Minibinder mutations against an AraC family transcriptional regulator

Target, from Hoylesella saccharolytica (possibly one domain of the protein): MLREQLTIRLVKEVCGGLNVGDEMAFLDAPERLADIHLPCEMCCMGFVYCMQGSIRYTVDTISHTIQRGDVLLMPIGPTLNGVTADADFKGKALLLSRGFLNEIIRGMRQLTSLFLFSRTHPQFSLNEEEAQELLIYLGLLERRLHQPHNPYCKDIVGSIITVIIYSVSEAICRVKELSSGQQTRAEKIFTDFIRLVEEHFKKERHVAWYAEKLGITQNYLSGIIKEVSMRTPGQWIDRYVILEICVQLKDTGKSVKEITRELNFCSQSGMGKFFKDHIGVSPSEYRK

Starting binder, 64 residues: SVERGFRRLGLDPELFNLASPAIRAAMIQLLDISERPDLTPDDRRQIVEVLQELSDIVIELRRR

The predicted pose of the binder on its target:
């Protein structure tokens, strides 16, 4: 089945908003994501904050209704199936490409564990102080995005987004502490696995390599990842690879041959079959 | 250093010490950008404006 990929470029074309190239989009009307032909696979990281009313997002098979003071995190990978906003809804959205997100979070050592928690708890409520501070930071971001762009605009904006990410991470930590139980060994293994995949998926495709790096058997890794995430380690690796192909096809002028080489496929035909098996159309048809 | 960077840009380095870890991280990133050799006067002005806005936020949060 053909599924459109939700990239920063697509968001720019359909929803508008404030942008820095194809690296990020800021929306003062997040309900405009419904203008995209859904369902779409998330090829960028999404953050939505509700200031008034409510908005409902259906991610994979789960609906999330966020109300005033609530945050929804939409990681790269899941399918966005629906967006429905109340008539009086007001909110903000920040969407980040994988590359830009990786640049911003490069020095944030504990973000992987917060990423795991947010995948199983993508919706949470801010307290009054957290909400007031977030609105200040979003306002700063919005004001800077209205300035004329210069060569350093991406870096300056990235510094402001750093504050936002830290603030959201602190709120996640508070919510996580209120949850019963600490991070289990299984959750730690999943978090570490996803971190390794994000760092190495372009070159390392075999589950055995990841199991070795984690110091566990391949069978044990497979059982843990299935239990925590309902996907095999191979399915996770494939998902990262296919999303990267989609991004390069839509957001760059790279040939299928160049993409094949950069992602270390043995052949162009092998990459084409892989892509068609996951997306339902050839790379050339997808680019059109 | 952070102190030297703030003074070079005409900013009060004590506000870095009073800032939250989140704001400190952003201030460090902005100071690093300010050290790049191809920085135009307009680029420098925009960096100083963001650092000043962050500093104003630090002051506002401290008064509460």
């Amino acid at each position: 089945m053909l599924r459109e990929q939700l990239t920063i470029r697509l968001v720019k074309e359909v929803c508008g908003g404030l942008n820095v190239g194809d690296e990020m989009a800021f929306l003062d009307a997040p309900e405009r994501l419904a203008d995209i032909h859904l369902p779409c696979e998330m090829c960028c990281m999404g953050f939505v904050y509700c200031m008034q009313g409510s908005i409902r997002y259906t991610v994979d098979t789960i609906s999330h209704t966020i109300q005033r003071g609530d945050v929804l995190l939409m990681p790269i990978g899941p399918t966005l199936n629906g967006v429905t906003a109340d008539a009086d809804f007001k909110g903000k959205a920040l969407l980040l490409s994988r590359g830009f997100l990786n640049e911003i979070i490069r020095g944030m050592r504990q973000l992987t564990s917060l990423f795991l928690f947010s995948r199983t708890h993508p919706q949470f409520s801010l307290n009054e102080e957290e909400a007031q501070e977030l609105l200040i930071y979003l306002g700063l971001l919005e004001r800077r995005l209205h300035q004329p762009h210069n060569p350093y605009c991406k870096d300056i904006v990235g510094s402001i987004i750093t504050v936002i990410i830290y603030s959201v991470s602190e709120a996640i930590c508070r919510v996580k502490e209120l949850s019963s139980g600490q991070q289990t060994r299984a959750e730690k293994i999943f978090t570490d696995f996803i971190r390794l995949v994000e760092e190495h998926f372009k070159k390392e495709r075999h589950v055995a390599w990841y199991a070795e790096k984690l110091g566990i058997t391949q069978n044990y890794l497979s059982g843990i990842i299935k239990e925590v995430s309902m996907r095999t380690p191979g399915q996770w690796i494939d998902r990262y690879v296919i999303l990267e192909i989609c991004v390069q096809l839509k957001d760059t002028g790279k040939s299928v041959k160049e993409i094949t080489r950069e992602l270390n496929f043995c052949s162009q035909s092998g990459m084409g079959k892989f892509f068609k098996d996951h997306i339902g159309v050839s790379p050339s048809e997808y680019r059109k | 250093s952070v102190e030297r960077g703030f003074r070079r840009l005409g900013l009060d380095p004590e506000l870095f010490n009073l800032a939250s870890p989140a704001i400190r991280a952003a201030m460090i990133q902005l100071l690093d950008i300010s050290e790049r050799p191809d920085l135009t006067p307009d680029d420098r002005r925009q960096i100083v404006e963001v650092l000043q806005e962050l500093s104003d936020i630090v002051i506002e949060l401290r008064r509460r």

The site is mostly helical. In the starting design, the binder's third helix lies along target Ser159, Thr162, Val163 and Tyr166. The following loop meets target Tyr152 and Asp155, and the fourth helix runs from target Asn150 past Arg144, Arg143 and Leu140 to Glu133. All structures and outcomes here are computed, not measured in an assay.

The first candidate changes binder Ala26 to Gly, in the third helix, where the alanine rests on target Ser159. The predicted binding call is a gain, and this becomes the current lead. Gly26 only grazes target Ser159, Thr162 and Val163. Losing the methyl group may let the two helices settle together more comfortably.

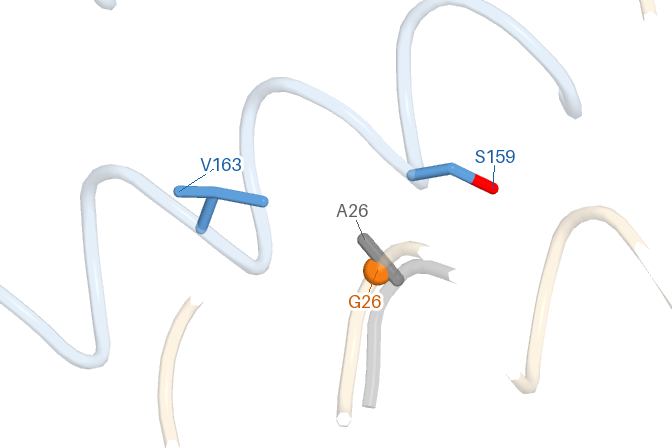
Ala26 to Gly, with the old side chain in gray, the new residue in orange and target Ser159 and Val163 in blue. Throughout, dashed lines are the polar contacts of just the one model drawn; a bond that most other predictions lack is treated as absent in the text.

Binder Glu53 to Phe replaces a fourth-helix residue that lies against target Leu140 and forms salt bridges with Arg143 and Arg144. Engineered into the current lead, the mutation greatly loosens predicted binding and is dropped. The binder can no longer be placed reliably. A neutral ring cannot form those salt bridges, which probably contributes.

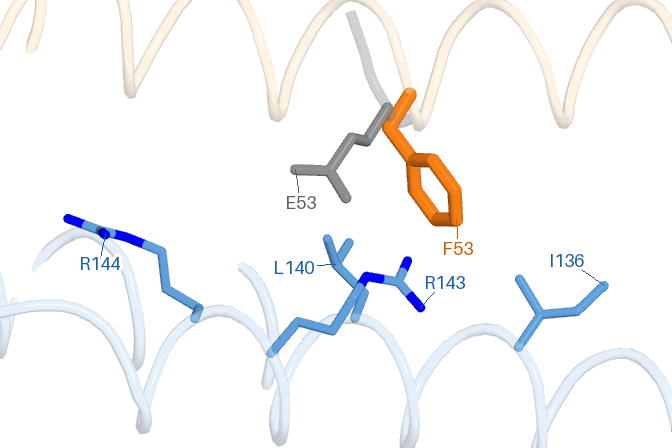
Glu53 to Phe, with target Ile136, Leu140, Arg143 and Arg144.

Arg64 to Asn alters the binder's terminal residue, which hydrogen bonds to target Gln132. Compared with the current lead, its computed binding is judged equivalent, and Arg64 stays. The asparagine finds no lasting partner, suggesting that this hydrogen bond is worth little.

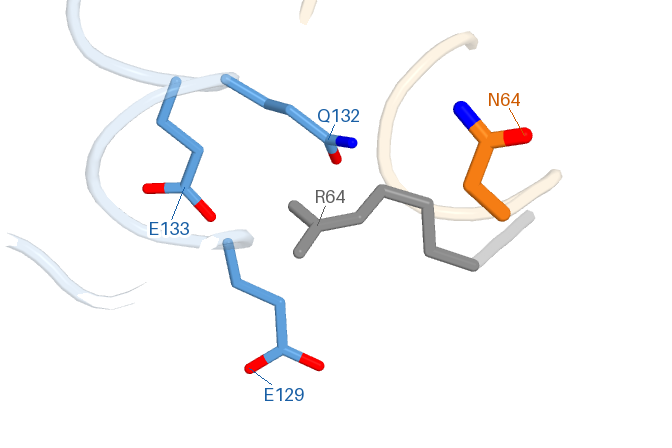
Arg64 to Asn, with target Glu129, Gln132 and Glu133.

Binder Ala22 to Leu enlarges a third-helix residue that sits against target Tyr166. The variant is expected to bind far worse and is set aside. No dependable model of the complex emerges, perhaps because leucine needs more room than this spot offers.

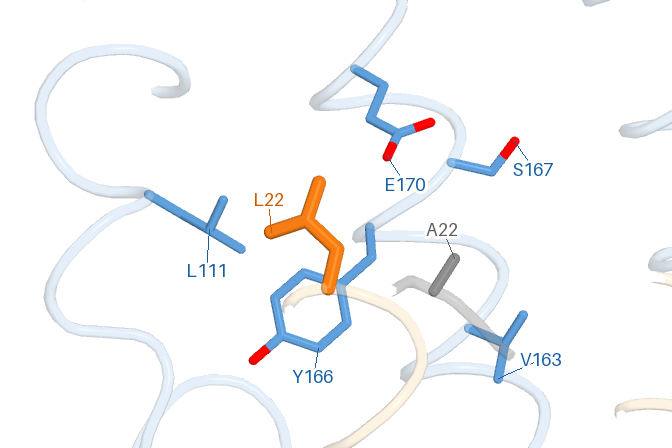
Ala22 to Leu, with target Val163, Tyr166, Ser167 and Glu170.

Binder Ile23 to Met changes the neighboring residue, which contacts target Tyr137. With this mutation, the binder ranks far below the current lead in predicted binding, so Ile23 stays. Methionine still reaches Tyr137, and binder Val50 gains contact with target Ile156, but binder Arg36 and Asp38 stop packing against target Tyr152. Isoleucine's shape may help set how the whole binder sits.

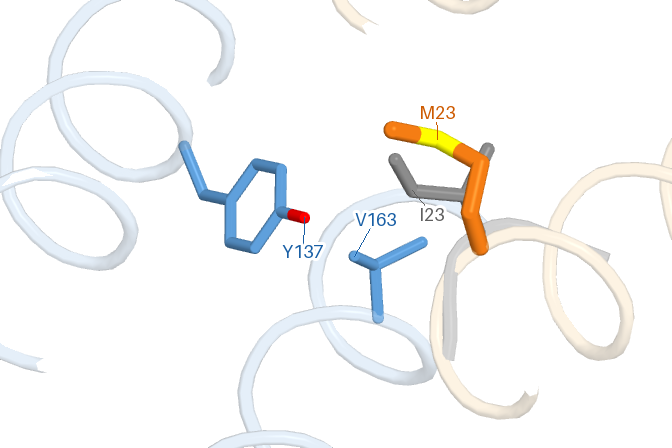
Ile23 to Met, with target Tyr137 and Val163.

Binder Leu61 to Glu falls late in the fourth helix, where leucine leans on target Glu133. The computed call is a large loss of binding, and the mutation is discarded. The new carboxylate lies close to that of Glu133, so repulsion between like charges is a likely cause.

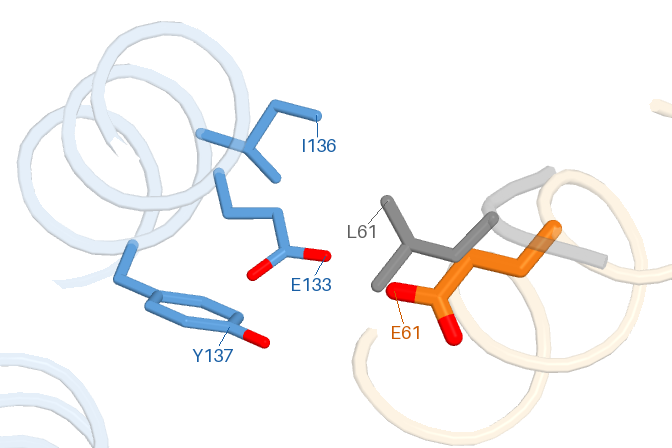
Leu61 to Glu, with target Glu133, Ile136 and Tyr137.

Binder Gln29 to Tyr replaces a third-helix residue that touches target Ser159 and Thr162 and hydrogen bonds to the latter. Built into the current lead, it loosens modelled binding and is not kept. The tyrosine lies across target Asp155, Gly158 and Ser159, and binder Val50 picks up target Ile156. These contacts apparently do not make up for the lost bond to Thr162.

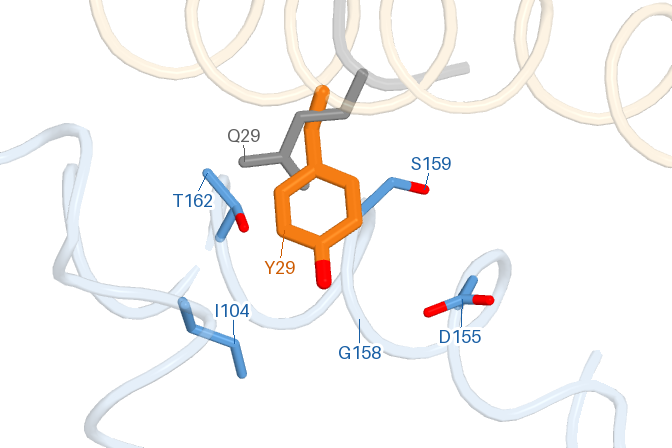
Gln29 to Tyr, with target Asp155, Gly158, Ser159 and Thr162.

Binder Ala25 to Ile changes another third-helix alanine facing target Tyr166. Set against the current lead, its predicted binding is judged worse, and Ala25 remains. Isoleucine touches both target Thr162 and Tyr166, and binder Pro21 now meets Tyr166 too. The added contacts do not explain the loss, though extra bulk may disturb a close fit.

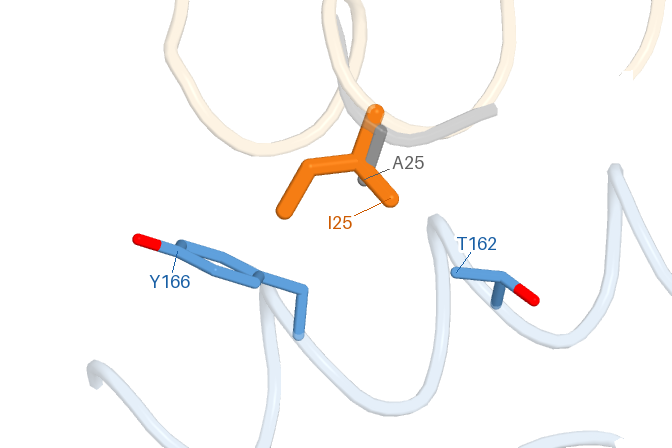
Ala25 to Ile, with target Thr162 and Tyr166.

Binder Ile23 to Tyr returns to the position beside target Tyr137. This variant probably binds far worse, according to the prediction, and is dropped. Its placement on the target is uncertain. Together with the methionine result, this suggests that the position suits a compact, branched side chain better than a longer one.

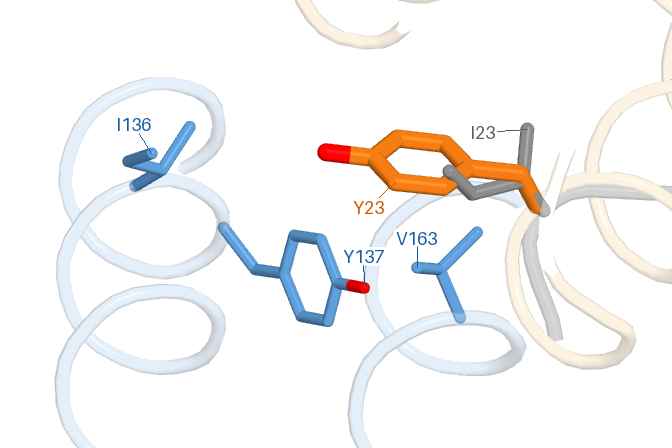
Ile23 to Tyr, with target Ile136, Tyr137 and Val163.

Binder Glu53 to Tyr again replaces the glutamate that contacts target Leu140 and pairs with Arg143 and Arg144. With it, predicted binding falls far below that of the current lead, which is retained. Tyrosine touches Leu140 and Arg143 and hydrogen bonds to Arg143, but the salt bridges are gone. Target Arg144 also loses its salt bridge with binder Glu49 and its contact with binder Val50. Both aromatic replacements point to a need for negative charge, although their size may matter too.

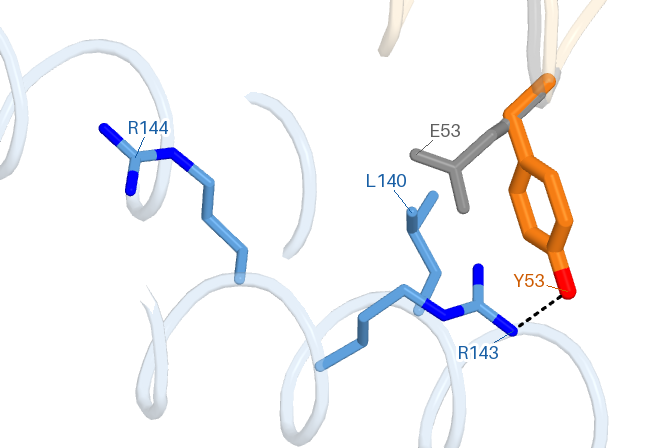
Glu53 to Tyr, with target Leu140, Arg143 and Arg144.

Binder Gln46 to Val alters a fourth-helix residue that, in the current lead, only brushes target Arg144, Pro148, Asn150 and Ile156. The predicted binding call is no change, and Gln46 stays. Valine settles against Ile156, while binder Asp38 stops packing against target Tyr152. These shifts may be minor or may cancel.

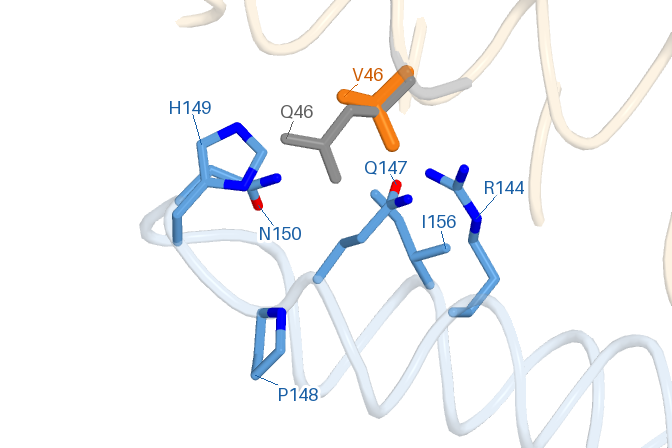
Gln46 to Val, with target Arg144, Pro148, Asn150 and Ile156.

Binder Asp43 to Gly, early in the fourth helix, removes a side chain that hydrogen bonds to target Asn150 and rests on Tyr152. Engineered into the current lead, it greatly tightens predicted binding, and the design carrying Gly26 and Gly43 takes over as the current lead. Gly43 hardly contacts Tyr152. Binder Arg36 and Asp38 no longer pack against that tyrosine, but Asp38 gains a backbone hydrogen bond to it. Glycine may give the binder's loop the room or flexibility to fit around Tyr152 more favorably.

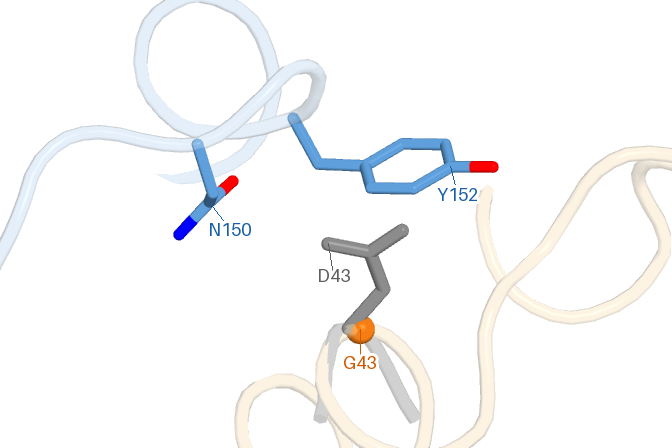
Asp43 to Gly, with target Asn150 and Tyr152.

Binder Gln46 to Glu puts a charge on a residue that now hydrogen bonds to target Asn150. Weighed against the current lead, its modelled binding is judged equivalent, and it is not carried forward. Glutamate keeps the hydrogen bond and adds contact with target Ile156. As with valine, the position seems tolerant.

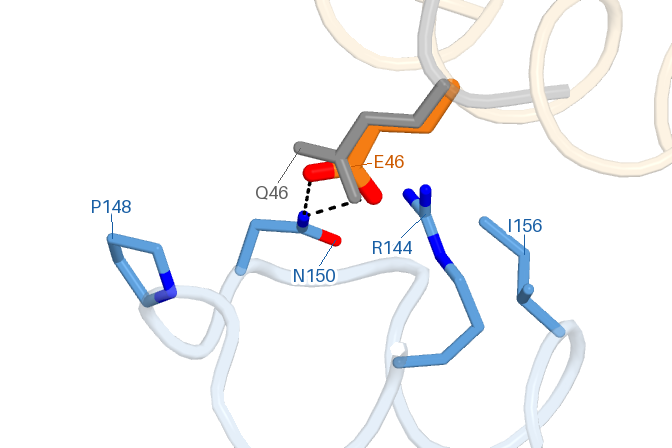
Gln46 to Glu, with target Arg144, Pro148, Asn150 and Ile156.

Binder Leu54 to Met changes a fourth-helix residue lying against target Leu140. The variant is expected to bind about equally, so Leu54 remains. Methionine keeps that contact and also reaches target Ile160. Either hydrophobic side chain appears to cover this patch adequately.

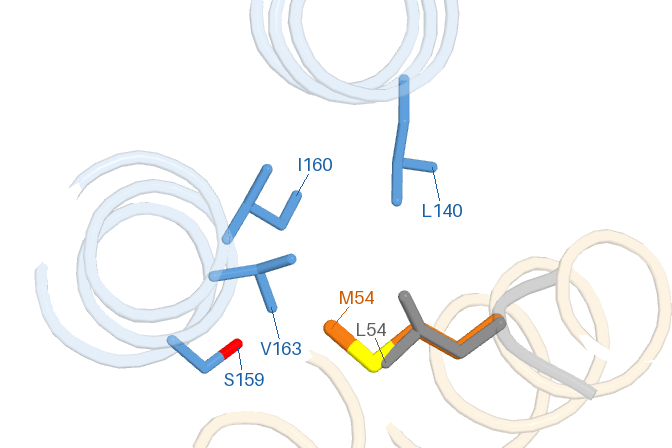
Leu54 to Met, with target Leu140, Ser159, Ile160 and Val163.

Binder Pro21 to His sits early in the third helix, where proline makes only glancing contact with target Glu170. With histidine, the binder ranks far below the current lead in predicted binding, and Pro21 stays. No reliable bound arrangement is found. So faint a contact does not explain the loss, but proline may help shape the start of the helix.

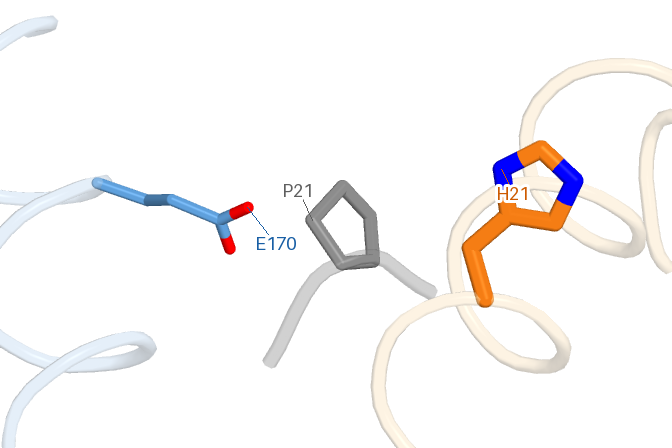
Pro21 to His, with the variant laid onto the earlier design's pose beside target Glu170.

The best design overall carries Ala26 to Gly and Asp43 to Gly. Its interface is modelled with confidence, and it is predicted to bind far better than the starting design.

Final binder: SVERGFRRLGLDPELFNLASPAIRAGMIQLLDISERPDLTPDGRRQIVEVLQELSDIVIELRRR

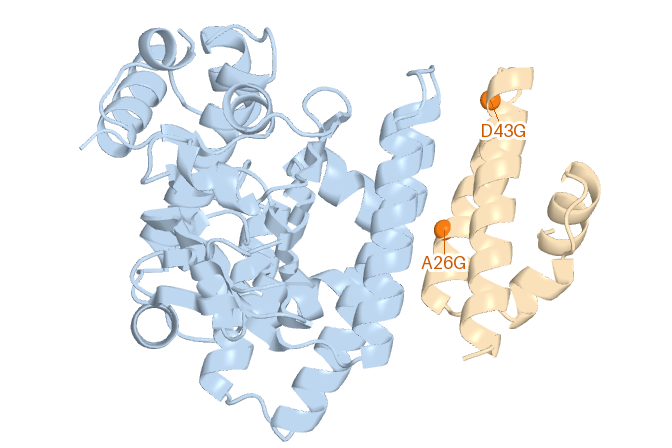
The final complex, with the target in pale blue, the binder in pale orange and the mutated positions as orange spheres.

The predictions favor a binder with small residues where its third helix meets the target from Ser159 to Tyr166: alanine at 22 and 25, and glycine at 26. On the same helix they favor keeping Pro21, the branched Ile23 against target Tyr137, and Gln29 hydrogen bonding to target Ser159 and Thr162. Around target Tyr152, they favor glycine at binder position 43, with backbone hydrogen bonds from binder Asp38 and Leu39 to that tyrosine.

Along the fourth helix, the favored design pairs binder Glu53 with target Arg143 and Arg144, supported by binder Glu49. Hydrophobic binder residues 47, 50, 54 and 57 cover target Ile156, Ile160, Leu140 and Ile136, though of these only 54 is tested. Binder positions 46, 54 and 64 accept the replacements tried without predicted benefit. The predictions argue against added bulk at 22 or 25, histidine at 21, longer side chains at 23, aromatic rings at 29 or 53, and a negative charge at 61 beside target Glu133.